# Reading a Helical Minibinder Against ATP Synthase Subunit F

Target, ATP synthase subunit F from Bacteria candidate phyla (possibly one domain of it): MSGRALAIVGKRSTVMPFLATGARVVYVRKGECVKTVEDLIEDGMKIIFFTEEFIDELSEILLKYRTQTLPCLIPIPSGRGKTRIAIERIRGVIKKAVGADIFLEER

Starting binder, a 91-residue helical minibinder: SFIKKLKDVLQLLIILVDIIFEDEDNEEEEQEFLIKIVMLAAALLNGDDDSEEVKKAKKKLKKILKKLKKMAKDADDDEKEMIKASIKILQ

In silico complex, binder last:
């Protein structure tokens, strides 16, 4: 019952420390993430964090829910992050919040 | 809506942590911040806006932002500009 709104999905070694948050932590291996996330969405999860190594596997789900407020599918770092990708993501978030890209949108 | 706002805040915080800890060998400190961000999300989703739990979560958010702002002073010029803009939005 608790943790119905918030889930964290990823490899056991990466996501196990997040048990301390009280969120629903679900361990997955490569190839298991799509079904797990679909099941969590069907269960009514509002926010689903997933470790970023699963981004490619989840690409169709991410595209499907891109324009919807719920569910929120949020990648979290699982090791050495990709700085350039993080910078592009932050520009997108800033653009939404301020209504304009203050760092000049090239595309 | 409240959930859309929360999504934007959480994404921004996670990205800030990723940027700030990019060059450091301290994965443990990065993990601590990520755990605090997820705890913040859990508290805000489960609490009423006026609850003691939500008030405590908002105080923790301010502490997280203060620490990230301090760490950003040591960042590269391009990163500083993005971090400064992000903190302004979160305030």
């Amino acid at each position: 019952m608790s943790g119905r709104a918030l889930a964290i999905v990823g490899k056991r070694s990466t996501v196990m420390p997040f048990l301390a948050t009280g969120a629903r932590v679900v361990y997955v291996r490569k190839g298991e993430c799509v079904k797990t996330v679909e099941d969590l969405i069907e269960d009514g999860m509002k926010i689903i964090f997933f470790t970023e190594e699963f981004i490619d596997e989840l690409s169709e789900i991410l595209l499907k829910y891109r324009t919807q407020t719920l569910p929120c599918l949020i990648p979290i770092p699982s090791g050495r992050g990709k700085t350039r990708i993080a910078i592009e993501r932050i520009r997108g978030v800033i653009k939404k919040a301020v209504g304009a890209d203050i760092f000049l949108e090239e595309r | 809506s409240f959930i859309k706002k929360l999504k934007d805040v959480l994404q921004l915080l996670i990205i800030l942590v990723d940027i700030i800890f990019e060059d450091e060998d301290n994965e443990e400190e990065e993990q601590e911040f990520l755990i605090k961000i997820v705890m913040l999300a859990a508290a805000l989703l489960n609490g009423d806006d006026d609850s003691e739990e939500v008030k405590k979560a908002k105080k923790k958010l301010k502490k997280i932002l203060k620490k990230l702002k301090k760490m950003a002073k040591d960042a590269d010029d391009d990163e500083k500009e993005m971090i400064k803009a992000s903190i302004k939005i979160l305030q």

The structures and the binding outcomes below are all computed predictions, not laboratory measurements.

The site on the target is a mixed surface. At its centre lies a greasy strip of strand residues, among them L6, I8, I47, F49, I74 and I76. On one side is a helix carrying P17, F18 and T21. On the other is a helix carrying A86, R89, I90, V93 and K96. Loops add the stretch from Q68 to P71, the basic residue K82, and D101 to E105 near the chain's end.

The starting binder meets this surface mainly with helices 1 and 2. Helix 1 runs its isoleucines and leucines over the strands and the I90 helix, while helix 2 covers P17, F18, T21 and F49. Helix 4 contributes M82 and I89, and helix 3 makes no listed contact. In each round, substitutions are made on the running best, and the result is compared with it. Try to guess each outcome before reading on.

## 1. E30R and M82F

The likely effect of E30R with M82F is that binding gets weaker, so the starting design remains the running best. On helix 2, E30 only grazes the target's P77, and R30 makes a fuller contact there. On helix 4, F82 keeps I90 and F103 and gains I94, but gives up M82's contacts with I87 and R91. Elsewhere, L12 loses V93 and A41 loses F49. These losses may outweigh the gains, though the pair cannot be separated.

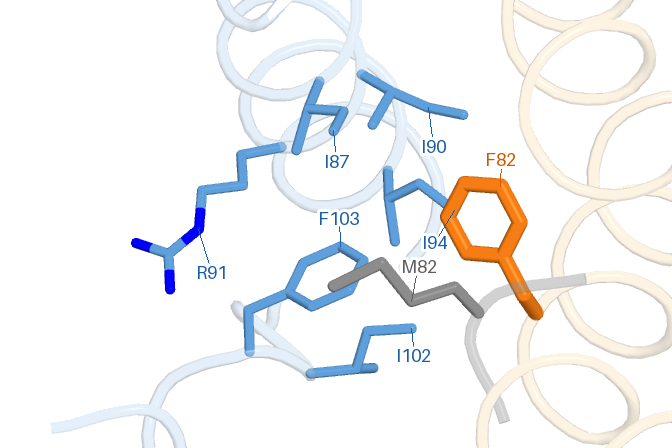
Close-up of M82F, with the old side chain in gray, the new one in orange and target residues I87, I90, R91, I94, I102 and F103 in blue. Dashes in these pictures mark polar contacts in a single prediction; the text counts only contacts that most of the models share.

## 2. V38L

The V38L variant, set against the running best, is predicted to be a much weaker binder of the target. It is not carried forward. V38 sits mid-helix 2 and touches I8, F18, T21 and F49 on the target, a mostly greasy pocket. Leucine is just as greasy but larger, and the model finds no placement for it that can be trusted. A plausible inference is that the pocket lacks room for the extra bulk.

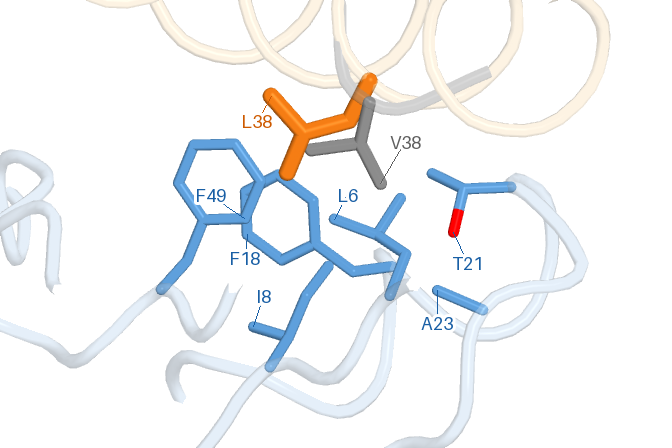
Close-up of V38L beside target residues L6, I8, F18, T21, A23 and F49.

## 3. L34K and I89Y

Entry type: variant. Change: L34K with I89Y. Verdict: strongly destabilizing for binding, as predicted. The running best stands. L34, on helix 2, rests against the target's F18 and P77; I89, on helix 4, touches I94 and V98. Neither replacement is placed reliably, so the new contacts are unknown. Lysine's charge probably suits the greasy F18 and P77 surface poorly, but the tyrosine may share the blame.

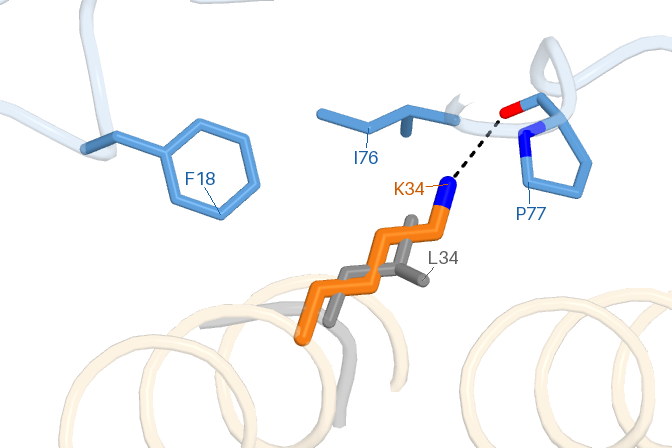
Close-up of L34K with target residues F18, I76 and P77.

## 4. I14A

Modelled in complex with the target, the I14A variant is seemingly a weaker binder, and it is set aside. I14 lies on helix 1 and presses against F49, I76 and P77. Alanine is left with only marginal contact to the strand residues I74 to I76 and to P77. K7 does gain a hydrogen bond to the backbone of the target's Q68, while L12 loses V93 and M82 loses R91. The likely cause is the greasy surface lost when the side chain shrinks.

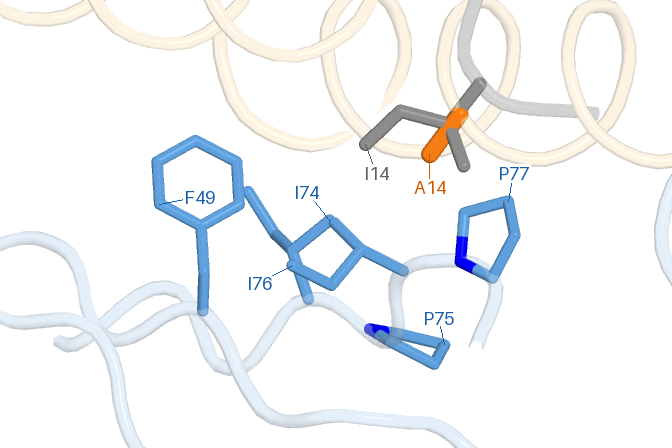
Close-up of I14A with target residues F49, I74, P75, I76 and P77.

## 5. V38A

In the presence of V38A, binding to the target appears diminished in the model, so the running best does not change. This is the same helix 2 position as in round 2, now made smaller instead of larger. Valine's neighbours are I8, F18, T21 and F49; alanine's placement is too uncertain to list any. Alanine probably fills too little of the pocket. The predicted drop is plain, but not as large as leucine's.

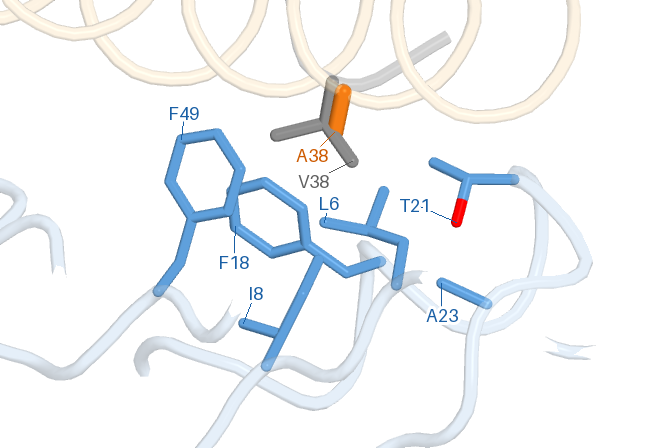
Close-up of V38A with target residues L6, I8, F18, T21, A23 and F49.

## 6. A41S

Variant A41S is annotated as affinity-preserving, by prediction, and the running best is kept. A41, one helical turn after V38, touches the target's F49. S41 gives that up for a faint brush with L6. Further away, M82 trades R91 for I94, while binder L6 loses I47 and L12 loses I90. Serine is nearly as small as alanine, which may be why the added polarity costs little here.

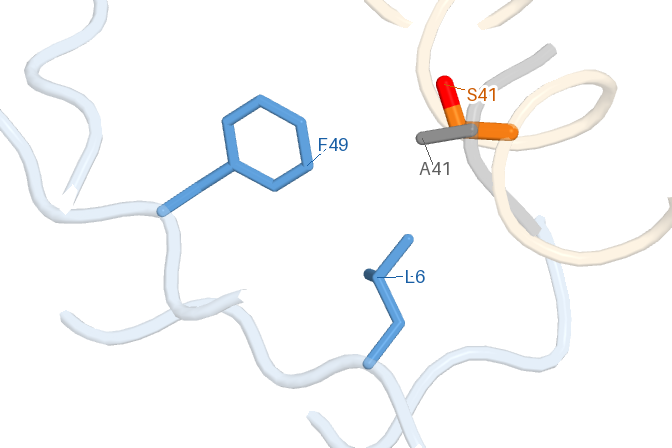
Close-up of A41S with target residues L6 and F49.

## 7. L45E

The likely effect of L45E is that binding gets weaker, and the substitution is dropped. L45 sits near the end of helix 2, against the target's A5, L6 and I47. E45 still reaches A5 and I47 but loses L6, and M82 loses R91 at a distance. A negative charge among greasy neighbours is the probable problem: the side chain remains in contact, but its chemistry no longer matches.

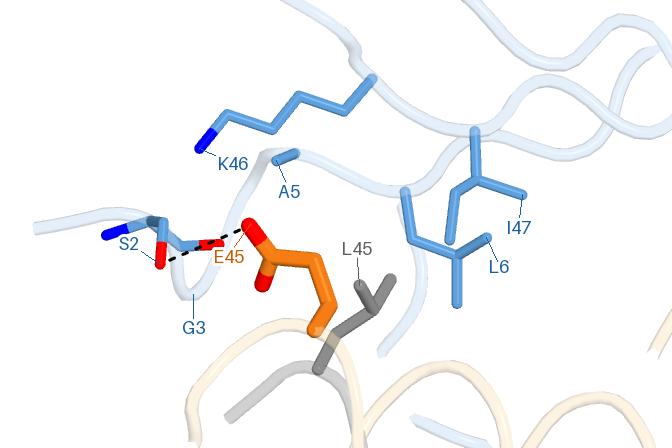
Close-up of L45E with target residues S2, G3, A5, L6, K46 and I47.

## 8. I35N

The I35N variant, set against the running best, is predicted to be a stronger binder of the target. It becomes the new running best. I35, on helix 2, leans on P17 and F18. N35 turns up against T21 instead, while neighbouring Q31 adds F18 to its contact with P17, and V38 adds the target's L6. M82 loses F103. Asparagine is polar, like threonine, so it may suit T21 better than isoleucine would.

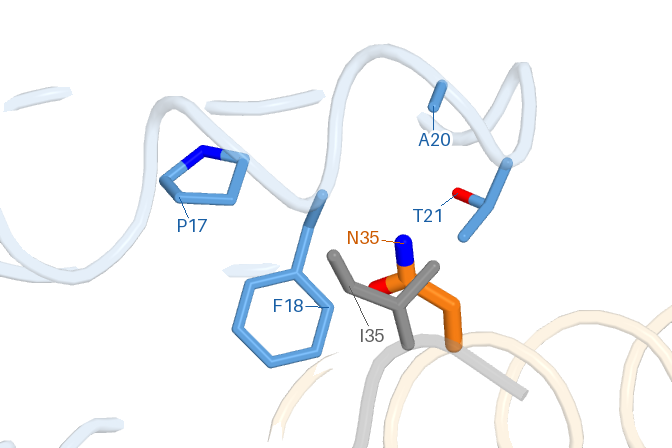
Close-up of I35N with target residues P17, F18, A20 and T21.

## 9. L6V and K7R

Entry type: variant. Change: L6V with K7R. Verdict: neutral for binding, as predicted. The running best stays, with L6 and K7 intact. Both positions are on helix 1. L6 makes only marginal contact with the target's I47, and V6 makes none that lasts. K7 touches C72; R7 keeps that contact and adds a hydrogen bond to the backbone of Q68. A small loss and a small gain may cancel, but the pair does not show which matters.

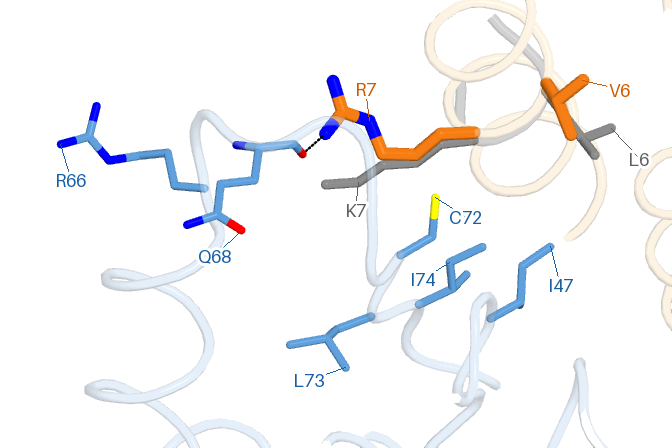
Close-up of L6V and K7R with target residues I47, R66, Q68, C72, L73 and I74.

## 10. E30Y and M39H

Modelled in complex with the target, the variant with E30Y and M39H is seemingly no different as a binder, and it is not adopted. Y30 rests on the target's R80, where E30 had only brushed P77. H39 holds on to T21, just as M39 did. Binder E27 gains a salt bridge with R80, and D18 moves away from the like-charged E52, but I19 loses I90 and L34 loses P77. The gains near R80 may simply offset the lost greasy contacts.

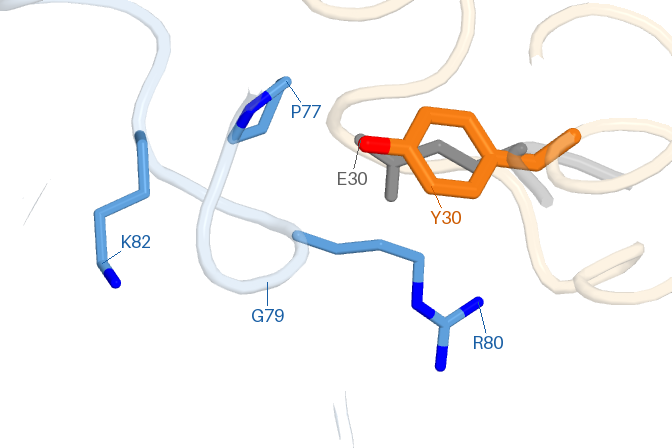
Close-up of E30Y with target residues P77, G79, R80 and K82.

## 11. S51P and V54L

In the presence of S51P and V54L, binding to the target appears enhanced in the model, and both are carried forward in the new running best. Both residues sit on helix 3, and neither touches the target before or after the change. The only listed difference is a loss: L45 no longer contacts A5. The contacts therefore do not explain this gain, and the two substitutions cannot be ranked against each other.

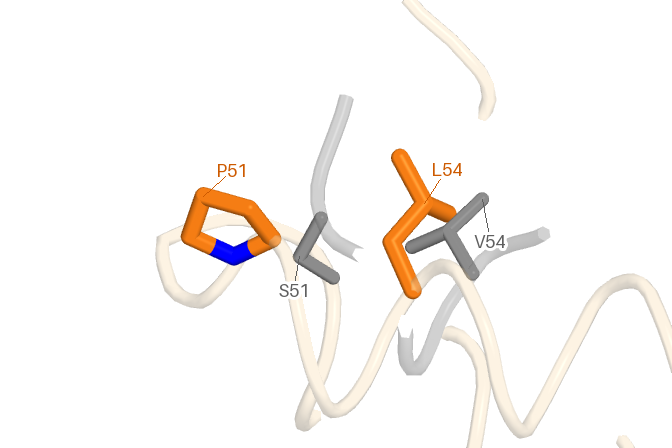
Close-up of S51P and V54L, with no target residue close enough to be drawn.

## 12. Q31N and N35L

Variant Q31N with N35L is annotated as affinity-lowering, by prediction, and the running best holds. Q31, on helix 2, touches the target's P17 and F18; the shorter N31 has no steady contact. L35 gives up T21 and leans on F18. M82 regains F103, but V38 loses L6. A shorter side chain at 31 reaches less of the target, which may contribute, yet the return of a greasy residue at 35 could matter as much.

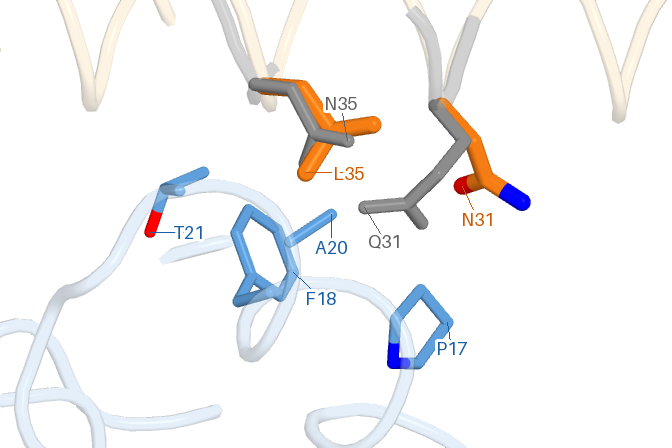
Close-up of Q31N and N35L with target residues P17, F18, A20 and T21.

## 13. I14Y and I19F

The likely effect of I14Y with I19F is that binding gets weaker, so neither is retained. On helix 1, Y14 touches the same target residues as I14: F49, I76 and P77. F19 keeps I90 but swaps A86 for I87. Over on helix 2, Q31 loses F18 and L34 loses P77. Two larger aromatic side chains may disturb their surroundings, though the contacts do not say which one is responsible.

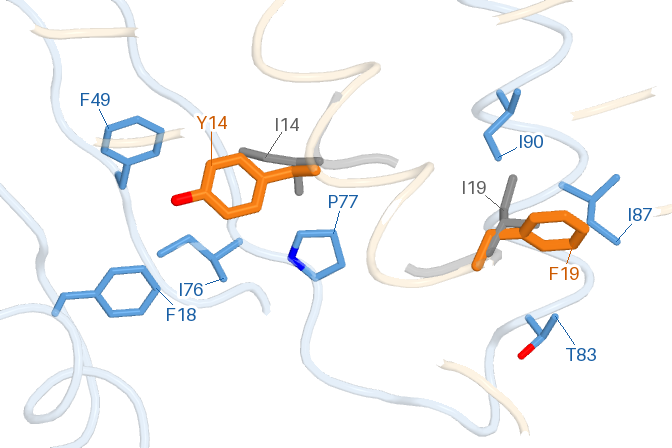
Close-up of I14Y and I19F with target residues F18, F49, I76, P77, T83, I87 and I90.

## 14. F2H and K7R

The variant with F2H and K7R, set against the running best, is predicted to be a stronger binder of the target, and it becomes the new running best. At the start of helix 1, neither F2 nor H2 has a steady target contact. R7 keeps K7's contact with C72 and adds hydrogen bonds to the backbone of Q68 and P71. I19 loses A86 and M82 loses R91. Those new bonds may help, but K7R was also present in round 9's neutral pair, so it cannot take the credit alone.

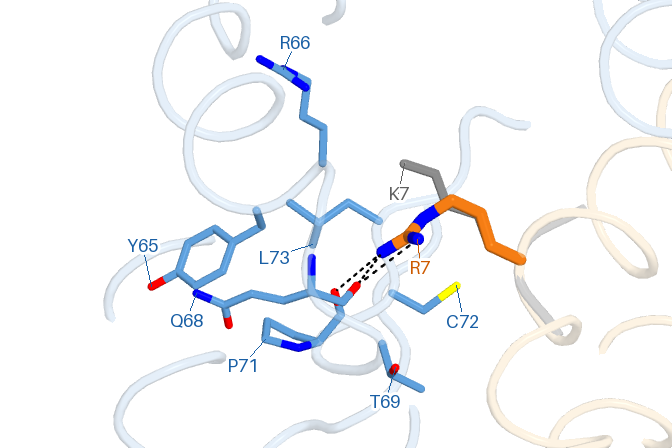
Close-up of K7R with target residues Y65, R66, Q68, T69, P71, C72 and L73.

## 15. K4L and K58A

Entry type: variant. Change: K4L with K58A. Verdict: strongly destabilizing for binding, as predicted. The running best is unchanged. K4, on helix 1, barely reaches the target's T69, whereas L4 lands on A97. Position 58, on helix 3, is off the target either way. The whole binder shifts: R7 also bonds to the backbone of R66, M82 meets I87, and D18 comes near the like-charged E52. With so much moving, no single contact accounts for the loss.

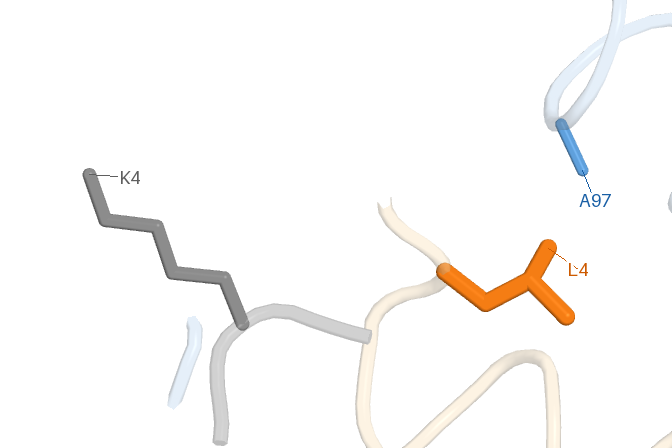
Close-up of K4L, with the old binder laid onto the new pose and target residue A97 drawn.

## 16. Q31N

Modelled in complex with the target, the Q31N variant is seemingly a weaker binder, so Q31 remains. This round tests the position 31 change from round 12 by itself, with N35 in place. N31 keeps P17 but loses F18. N35 gains a hydrogen bond to the backbone of P17, which evidently does not rescue the prediction. Asparagine is shorter than glutamine, and the lost reach to F18 is the likely cost.

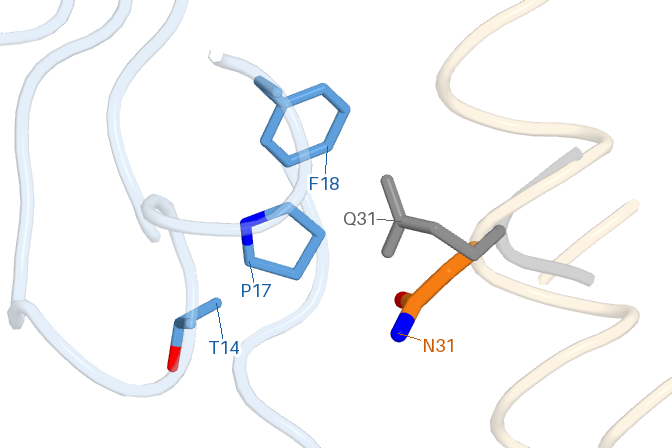
Close-up of Q31N with target residues T14, P17 and F18.

## 17. R7K and F21R

In the presence of R7K and F21R, binding to the target appears greatly diminished in the model, and neither is kept. R7K undoes one substitution from round 14, putting at risk the bonds to the backbone of Q68 and P71 and the contact with C72. F21, late in helix 1, only skims the target's K82. Neither new side chain is placed with confidence. Arginine near K82 would set two positive charges close together, a possible but unproven cause.

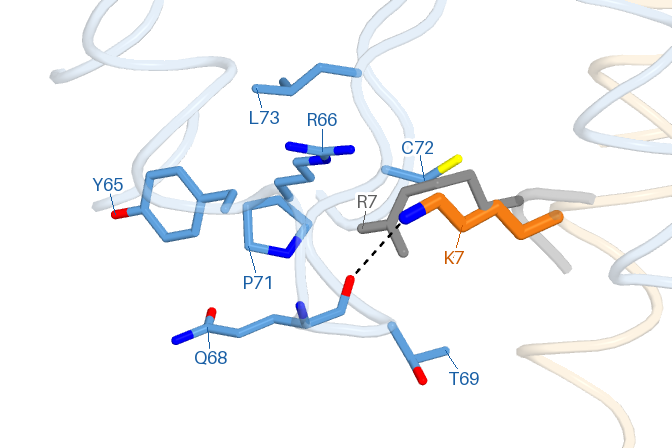
Close-up of R7K with target residues Y65, R66, Q68, T69, P71, C72 and L73.

## 18. K5L and L44I

Variant K5L with L44I is annotated as strongly affinity-lowering, by prediction, and the running best survives. K5, on helix 1, bonds to the backbone of the target's D101, rests on I102 and forms a salt bridge with E105. L5 has no steady contact at all. Position 44, on helix 2, does not touch the target in either form. The pose shifts too. Leucine cannot replace lysine's charge, so losing the E105 salt bridge is a likely part of the damage.

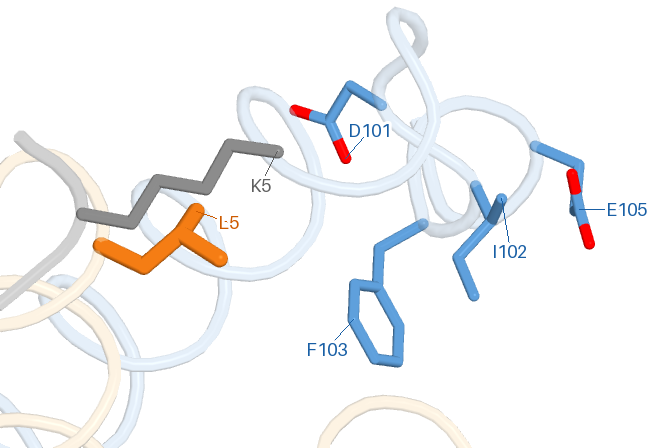
Close-up of K5L with target residues D101, I102, F103 and E105.

## The overall best

The best design overall is the one from round 14, carrying I35N, S51P, V54L, F2H and K7R. It is predicted to bind far better than the start: SHIKKLRDVLQLLIILVDIIFEDEDNEEEEQEFLNKIVMLAAALLNGDDDPEELKKAKKKLKKILKKLKKMAKDADDDEKEMIKASIKILQ

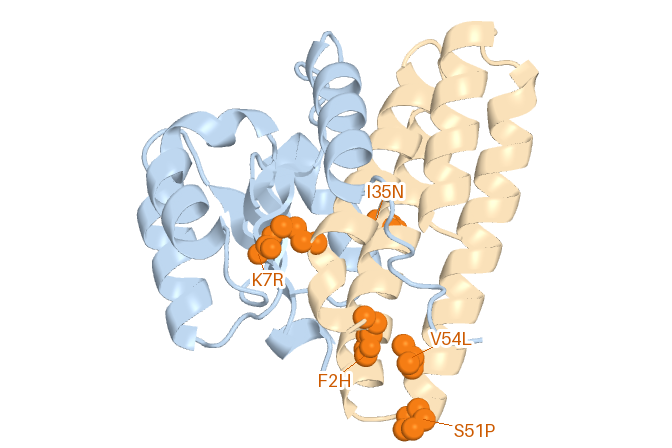
The whole final complex, with the target in pale blue, the binder in pale orange and the side chains that differ from the start as orange spheres.

## What this target wants from a binder

The predictions favor a greasy core of well-matched size. Position 38 is the clearest case: valine is preferred, with alanine worse and leucine far worse. Position 14 favors isoleucine over alanine; tyrosine also fared worse there, but only alongside I19F. Position 45 favors leucine over glutamate. Position 34 probably wants a greasy residue too, although its lysine was tested only with I89Y. Position 41 appears to tolerate either alanine or serine.

Around P17, F18 and T21, the predictions favor some polarity. Asparagine beats isoleucine at 35, and glutamine beats asparagine at 31, where length seems to count.

At the edges, charge appears useful when it has a partner. K5 meets E105 and the backbone of D101, and its loss coincided with a large predicted drop. R7 reaches the backbone of Q68 and P71, but its value was never isolated. In the final model, D8 pairs with K96 and E30 with K82; D8 was never varied, and E30 was varied only in pairs, so their worth remains open.

What to avoid, then, is charge buried against greasy residues, side chains too large or too small for the pocket at 38, and the loss of K5's charge. Remember also that S51P and V54L came with a predicted gain without touching the target: not everything that helps a binder has to sit at the interface.